# Side-chain replacements in a minibinder for a putative acetyltransferase

The target is a putative acetyltransferase from Actinomycetes, or possibly one domain of it. Its binding site combines an N-terminal strand with an adjacent helical face, largely hydrophobic but rich in arginine at one end. All structures and outcomes described here are computational predictions, and none has been tested experimentally.

Target sequence: MLGRLAIRHRLTPALEKAGGHIGYDVRPSARRQRHATAMLAAALPLACSLGITHALLTCDETNTASQRVIEANGGRSIDMAGHKRRYQVPTS

Starting minibinder, 68 residues: NDPSEVGIINLLLFIKDGKDRLYVKVAYYSGRALYYVLDLDKDLRDVGARRIRESEIPREILGFVLNA

A model of the two together, with the target as the first chain:
């Protein structure tokens, strides 16, 4: 079973709009939400060590499992970019 | 070793034989990479990190780690 998460140190203009600092790909299910939450939790101090104080994340507006993972890690919705909801997550 | 030279950090969750591990690739702008593994306990808490060689990455996820 696999889940993937990427921390991108510096944002390109495209990442500012849609990709963000952190992207992850874990199949959403009730059981896998705990693993996704833990993986994001492990990523935040790593992002902090790069000097990212508030990580930008996005997810599809229909992806409620991902939204719960982000919010469980202290994420706050800031706006929409197309069909994607953008979040800021404090890294400390 | 300089955080300013890190381009991307990738974490991969790998579950085998009831053990949950996060494999970490730290990729630098130079093209260098360092690899680590974090063991997770039953509550999914990080119980320690150790540096590993590329050869210690399970074959099942090696392509995902190297191409991340």
């Amino acid at each position: 079973m696999l889940g993937r998460l990427a921390i991108r140190h510096r944002l390109t203009p495209a990442l500012e709009k849609a990709g963000g600092h952190i992207g992850y790909d874990v199949r959403p299910s009730a059981r896998r939400q705990r693993h996704a939450t833990a993986m994001l939790a492990a990523a935040l101090p790593l992002a902090c060590s790069l000097g990212i104080t508030h990580a930008l994340l996005t997810c599809d507006e229909t992806n409620t499992a991902s939204q719960r993972v982000i919010e469980a890690n202290g994420g706050r919705s800031i706006d929409m970019a197309g069909h994607k909801r953008r979040y800021q997550v404090p890294t400390s | 070793n300089d955080p300013s030279e890190v381009g991307i950090i990738n974490l991969l969750l790998f579950i085998k034989d009831g053990k949950d591990r996060l494999y970490v690739k730290v990729a630098y702008y130079s093209g260098r990479a360092l690899y680590y593994v974090l063991d997770l306990d039953k509550d999914l808490r990080d119980v320690g990190a150790r540096r590993i060689r590329e050869s210690e990455i399970p074959r099942e996820i090696l392509g995902f780690v190297l191409n991340a």

The binder's first strand pairs with the target strand through backbone hydrogen bonds, while binder Val6, Ile9, Leu11 and Leu13 line up along the helical face from target Leu50 to His35. Each variant is made from, and compared with, the best design so far, called the incumbent.

## Ile15→Arg

Binder Ile15, in the first strand, rests against target His35. With arginine here, predicted affinity is higher, and the variant becomes the incumbent. Arg15 packs against target Leu2, while binder Asp20 loses its hydrogen bond to target His35. The new packing may outweigh the cost of placing a positive charge near target Arg31.

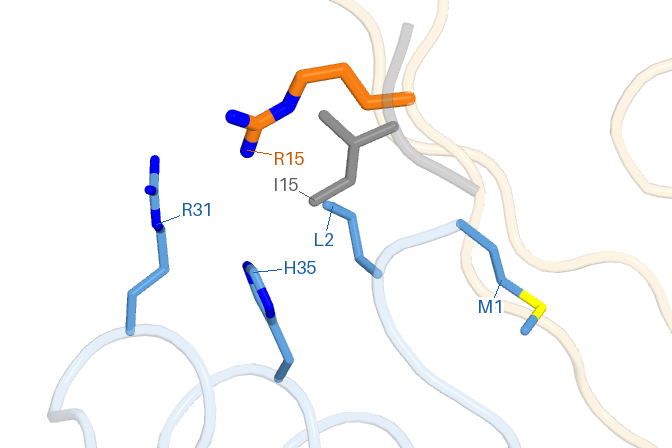
Ile15→Arg near target Met1, Leu2, Arg31 and His35, with the old side chain gray, the new one orange and target residues blue. Only one of the repeated predictions is pictured each time, with dashes for its possible hydrogen bonds; the discussion ignores those that don't recur across predictions.

## Val6→Ile + Lys42→Arg

Both binder positions lie in loops. Val6 touches target Leu50 and hydrogen-bonds through its backbone to target His9, whereas Lys42 has no stable partner. The pair is predicted to impair binding and is dropped. Ile6 keeps valine's contacts and Arg42 only grazes target Arg34, so the contacts do not reveal which replacement is responsible.

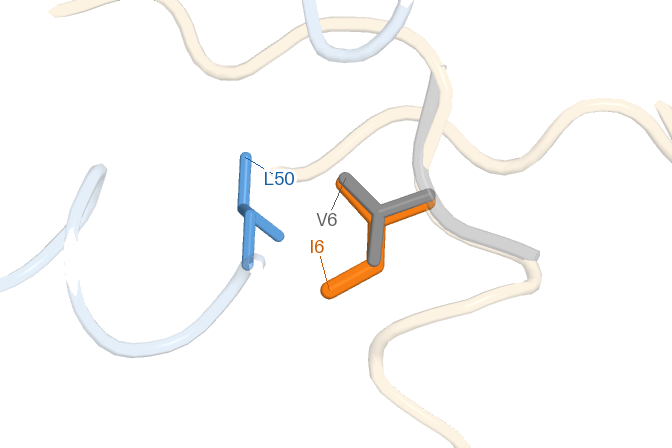
Val6→Ile beside target Leu50.

## Leu11→Tyr + Leu44→Glu

Binder Leu11 points from the first strand toward target Leu5, Ala42, Ala43 and Leu46, and binder Leu44 lies in a loop against target His35 and Ala38. This variant comes out far behind in the prediction. It cannot be placed reliably on the target, leaving its contacts unknown. Crowding by tyrosine and the cost of burying glutamate are both possible causes.

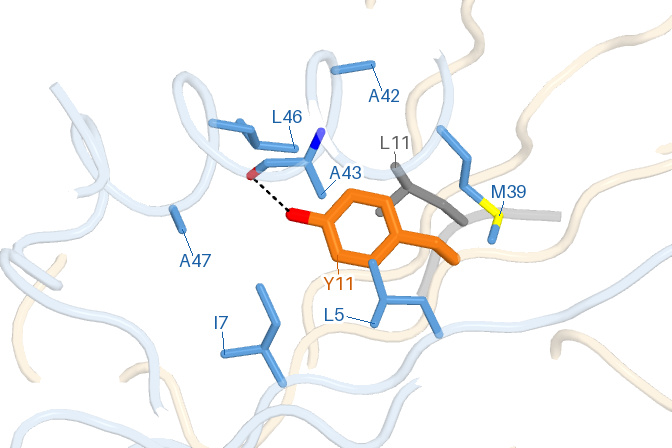
Leu11→Tyr among target Leu5, Ala42, Ala43, Leu46 and their neighbours.

## Val6→Met

Methionine, longer and unbranched, replaces the binder valine that contacts target His9 and Leu50. Predicted affinity is much lower, so valine stays. Met6 still reaches Leu50, but its backbone bond to His9 is gone, as is that from binder Ser4 to target Arg10. A compact side chain may be needed to keep this loop seated.

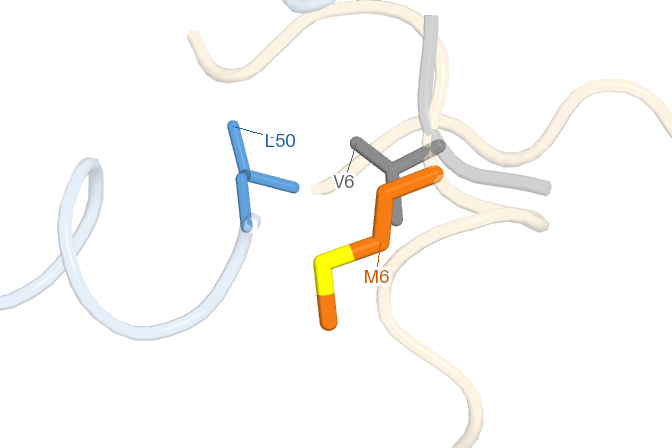
Val6→Met beside target Leu50.

## Leu44→Tyr + Phe64→Ser

Binder Leu44 meets target His35 and Ala38, while Phe64, in the binder's helix, covers target Met1. Replacing both leaves predicted affinity about the same, and the incumbent stands. Tyr44 keeps the packing and adds a hydrogen bond to His35, but Ser64 merely brushes target Met1 and Arg4. A gain may offset a loss, or neither change may matter much.

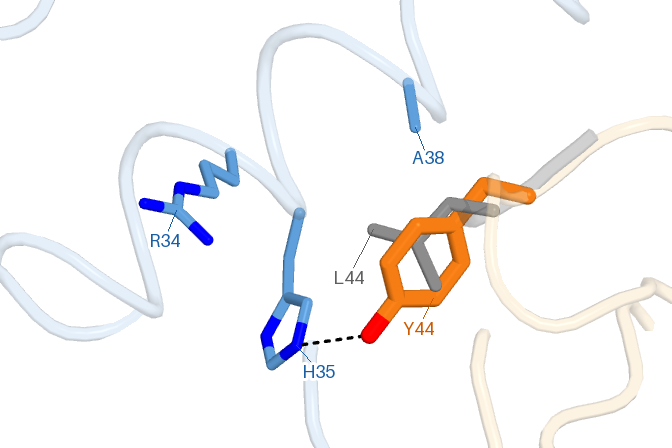
Leu44→Tyr with target Arg34, His35 and Ala38.

## Leu12→Phe

Leu12, in the binder's first strand, touches target Met1. Phenylalanine is expected to enhance affinity and is carried forward. Its ring spans target Met1 and Arg4, probably offering their long side chains a broader surface. Binder Asn10 and Arg15 also gain hydrogen bonds to target Arg4 and His35, respectively, and binder Leu13 settles against target Gly3.

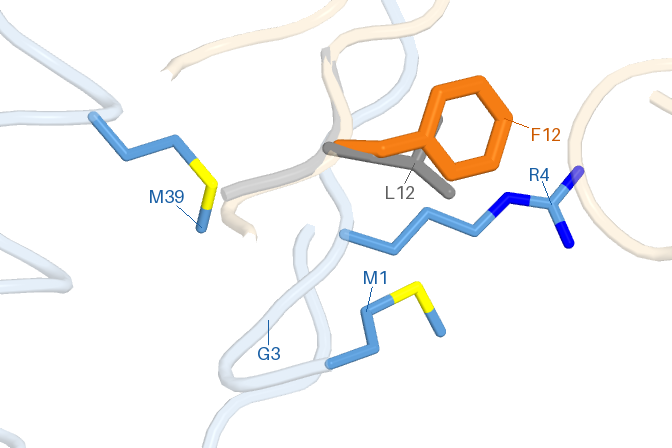
Leu12→Phe with target Met1, Gly3, Arg4 and Met39.

## Val6→Met in the Phe12 background

In the new incumbent, binder Val6 still contacts target His9 and Leu50. Methionine is again predicted to impair binding severely and is discarded. This time Met6 holds no lasting contact with the target, which supports the inference that the loop accommodates a long, flexible side chain poorly.

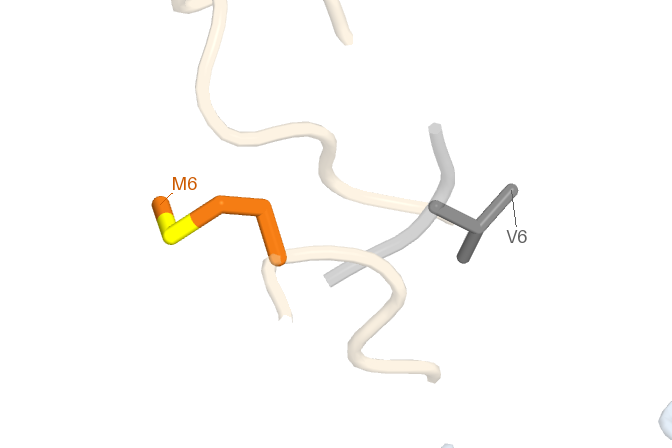
Val6→Met, with the old binder laid onto the new pose and no target residue close enough to be drawn.

## Asp20→Tyr + Phe64→Ala

Asp20, in the binder's second strand, is once more hydrogen-bonded to target His35 in the incumbent, and binder Phe64 lies against target Met1. The double replacement comes out ahead in the prediction and becomes the incumbent. Tyr20 packs against target Leu2, binder Arg15 gives up its contacts with target Leu2 and His35, and binder Asn10 now meets target Ala6. Ala64 scarcely reaches target Arg4. Aromatic cover for Leu2 is a plausible benefit, although neither replacement is tested alone.

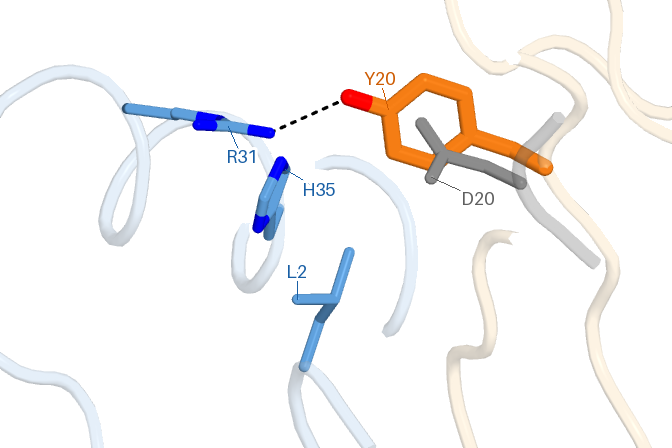
Asp20→Tyr with target Leu2, Arg31 and His35.

## Gly7→Asp + Ile8→Thr

Early in the binder's first strand, Gly7 pairs with the backbone of target His9 and Ile8 leans on target Arg8. Predicted affinity hardly moves, and neither replacement is kept. Asp7 and Thr8 preserve the same contacts, suggesting that these positions can accept polar side chains while the strands remain paired.

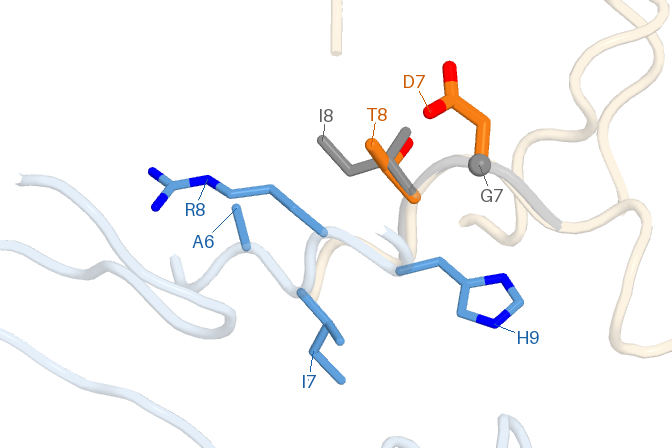
Gly7→Asp + Ile8→Thr along target Ala6, Ile7, Arg8 and His9.

## Asn10→Tyr + Arg15→Glu

Binder Asn10 touches target Ala6, and binder Arg15 sits near the like charge of target Arg31. The variant draws level with the incumbent in the prediction and is not adopted. Tyr10 retains the Ala6 contact, while Glu15 packs against target Leu2. Reversing the charge brings no net advantage in this pair, so its sign may matter little at position 15.

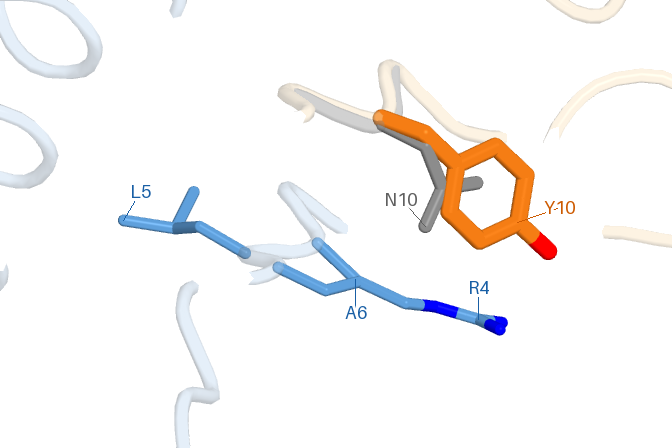
Asn10→Tyr with target Arg4, Leu5 and Ala6.

## Ile9→Trp

Binder Ile9 pairs with the backbone of target Ile7 and nestles among target Ile7, Leu46 and Leu50. Tryptophan is expected to reduce affinity sharply, so isoleucine remains. Trp9 preserves the strand pairing but loses Leu50, and binder Leu11 loses target Ala42. Despite new contacts elsewhere, the indole ring is probably too bulky for the space between strand and helix.

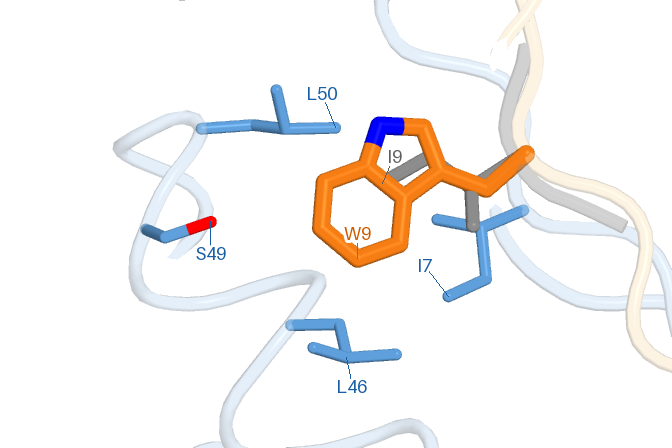
Ile9→Trp among target Ile7, Leu46, Ser49 and Leu50.

## Gly7→Asp + Glu54→Gln

Binder Gly7 bonds to target His9 backbone to backbone, while Glu54, in a binder loop, has no persistent target contact. Predicted affinity is essentially unchanged, as is the incumbent. Asp7 maintains the pairing and Gln54 remains unengaged, again suggesting that position 7 contributes mainly its backbone.

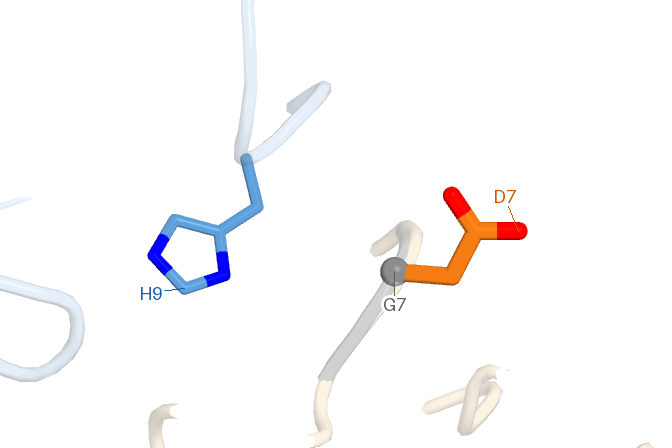
Gly7→Asp beside target His9.

## Asn10→Ile

A branched hydrophobic residue replaces binder Asn10, which rests on target Ala6. The variant falls far behind in the prediction and is set aside. Ile10 contacts target Arg4 as well as Ala6, and other contacts appear nearby, but binder Leu11 no longer packs against target Leu5. The strand may shift, though the contacts do not explain so large a penalty.

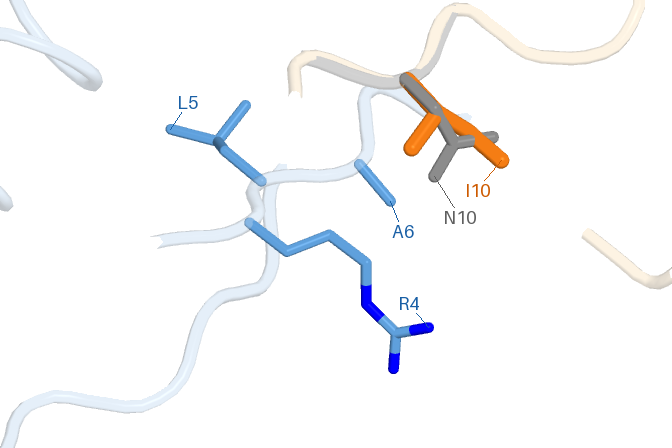
Asn10→Ile with target Arg4, Leu5 and Ala6.

## Leu11→Ala + Leu44→Gly

Both binder leucines are cut back: Leu11, which contacts target Leu5, Ala42, Ala43 and Leu46, and Leu44, which contacts target Arg34, His35 and Ala38. Predicted affinity stays about level, and the incumbent keeps its leucines. Ala11 retains only the backbone pairing with Leu5, and Gly44 just skims the target helix. Binder Tyr20 gains a hydrogen bond to His35 and packing against Ala38, which may compensate. These positions seem to tolerate lost bulk better than the tyrosine and glutamate combination.

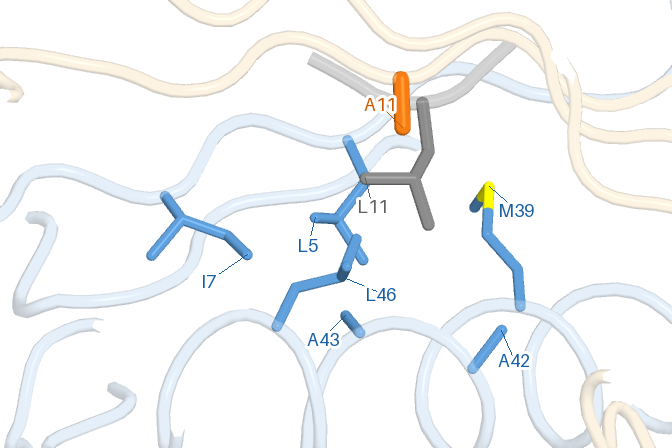
Leu11→Ala among target Leu5, Ile7, Met39, Ala42, Ala43 and Leu46.

## Asn10→Tyr

Binder Asn10, in contact with target Ala6, now becomes tyrosine with no accompanying replacement. The prediction shows no appreciable difference, and asparagine is retained. Tyr10 simply keeps the Ala6 contact. Since a large ring is accepted, the penalty for isoleucine more likely reflects shape, perhaps branching near the backbone, than size.

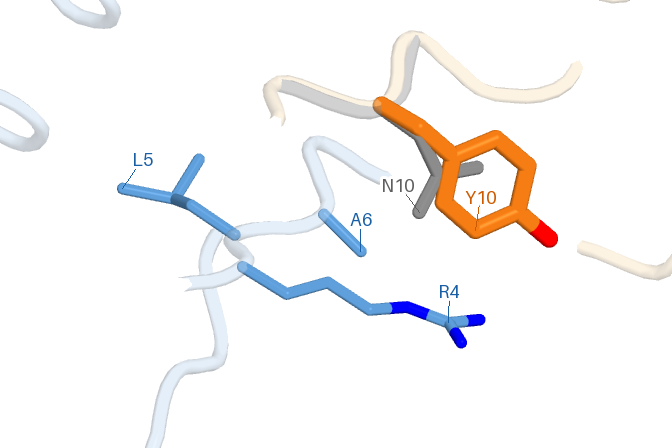
Asn10→Tyr alongside target Arg4, Leu5 and Ala6.

## Lys42→Glu

In this incumbent, the backbone of binder Lys42 hydrogen-bonds to target Arg34. Glutamate is predicted to impair binding and is not carried forward. Although an acid might seem suited to a nearby arginine, Glu42 finds no stable partner. Binder Leu11 and Leu22 also lose target Ala42 and Met39, respectively, so the replacement may disturb how the binder sits on the helix.

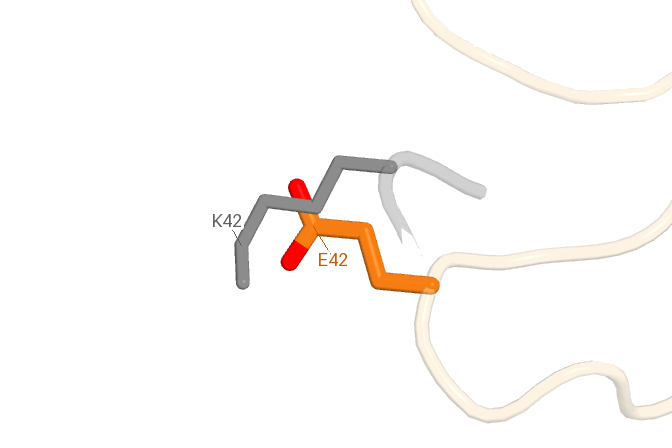
Lys42→Glu, with no target residue close enough to be drawn.

## Ile61→Met

Ile61 reaches target Met1 from a binder loop. Predicted affinity is lower with methionine, and the incumbent holds. Met61 loses that contact, while binder Phe14 and Glu60 engage Met1 instead. These substitutes apparently do not make up for the packing that isoleucine provides.

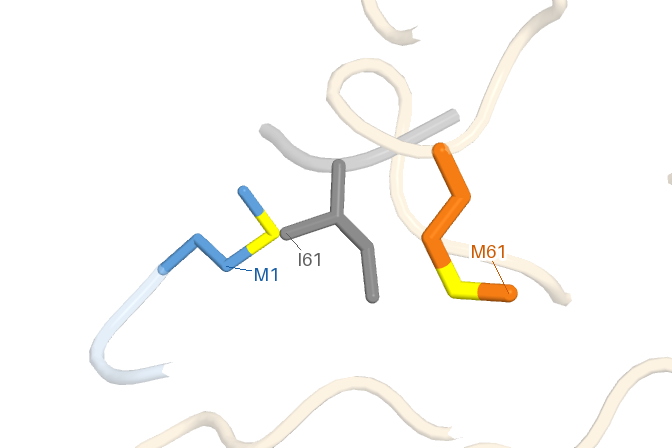
Ile61→Met near target Met1.

## Leu44→Val + Ile61→Leu

These conservative replacements affect binder Leu44, against target Arg34, His35 and Ala38, and binder Ile61, against target Met1. Together they are expected to reduce affinity, and both are dropped. Val44 reaches only Ala38, whereas Leu61 still touches Met1. Lost helix packing could contribute, but the tolerated Gly44 variant argues against size alone, and an altered fit at position 61 is also possible.

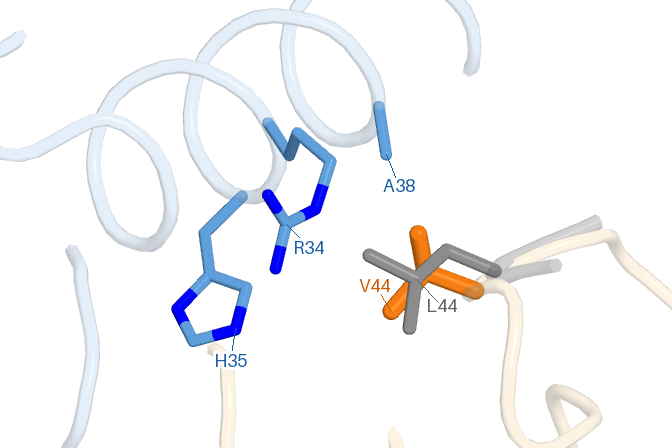
Leu44→Val with target Arg34, His35 and Ala38.

## Leu13→Met + Leu22→Tyr

Binder Leu13 pairs with target Leu2 and Gly3 and packs against these and target His35 and Met39. Leu22, in the binder's second strand, also meets Met39. The variant comes out behind in the prediction and is not kept. Met13 preserves leucine's contacts and Tyr22 adds target Ala42, but binder Leu44 loses His35 and binder Arg15 approaches the like charge of target Arg34. Extra bulk may displace neighbouring residues, though neither replacement can be singled out.

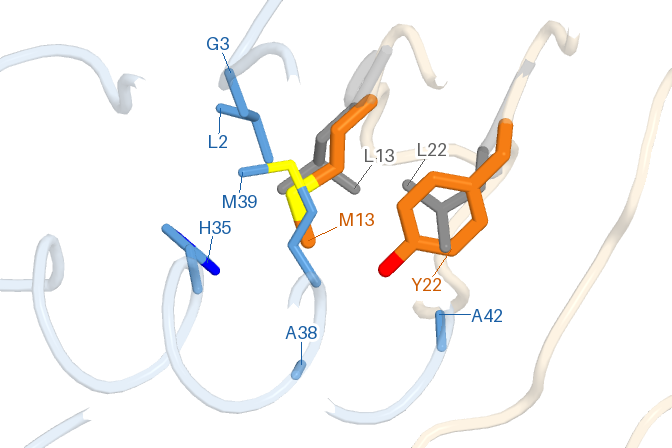
Leu13→Met + Leu22→Tyr with target Leu2, Gly3, His35, Ala38, Met39 and Ala42.

## Leu12→Phe + Ile15→Arg + Asp20→Tyr + Phe64→Ala

The best design overall carries these four replacements. Its predicted affinity is far higher than that of the starting design, and its interface is modelled with confidence.

Final sequence: NDPSEVGIINLFLFRKDGKYRLYVKVAYYSGRALYYVLDLDKDLRDVGARRIRESEIPREILGAVLNA

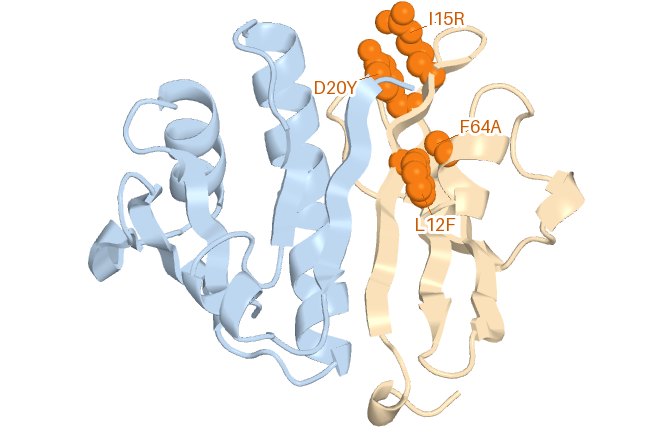
The whole final complex, with the target pale blue, the binder pale orange and the side chains that differ from the start as orange spheres.

The predictions favor a binder whose strand pairs with the target backbone from Leu2 to His9, through binder positions 7, 9, 11 and 13. Near target Leu46 and Leu50 they favor compact, branched hydrophobic side chains, namely binder Val6 and Ile9. Around target Met1, Leu2 and Arg4 they favor broader surfaces: binder Phe12 and, at least together with Ala64, Tyr20, with Ile61 retained against Met1. Binder Leu13, Leu22 and Lys42 are best left in place against the helix. Binder Leu11 and Leu44 also pack there, yet can be trimmed together at little predicted cost.

Binder positions 7 and 8 accept polar residues, and position 15 prefers arginine to isoleucine without an evident need for positive charge. The predictions weigh most heavily against methionine at 6, tryptophan at 9, isoleucine at 10, and tyrosine at 11 combined with glutamate at 44. Less strongly, they disfavor glutamate at 42 and methionine at 61. Across the site, they appear to reward added packing only where the strand pairing and the fit against the helix are preserved.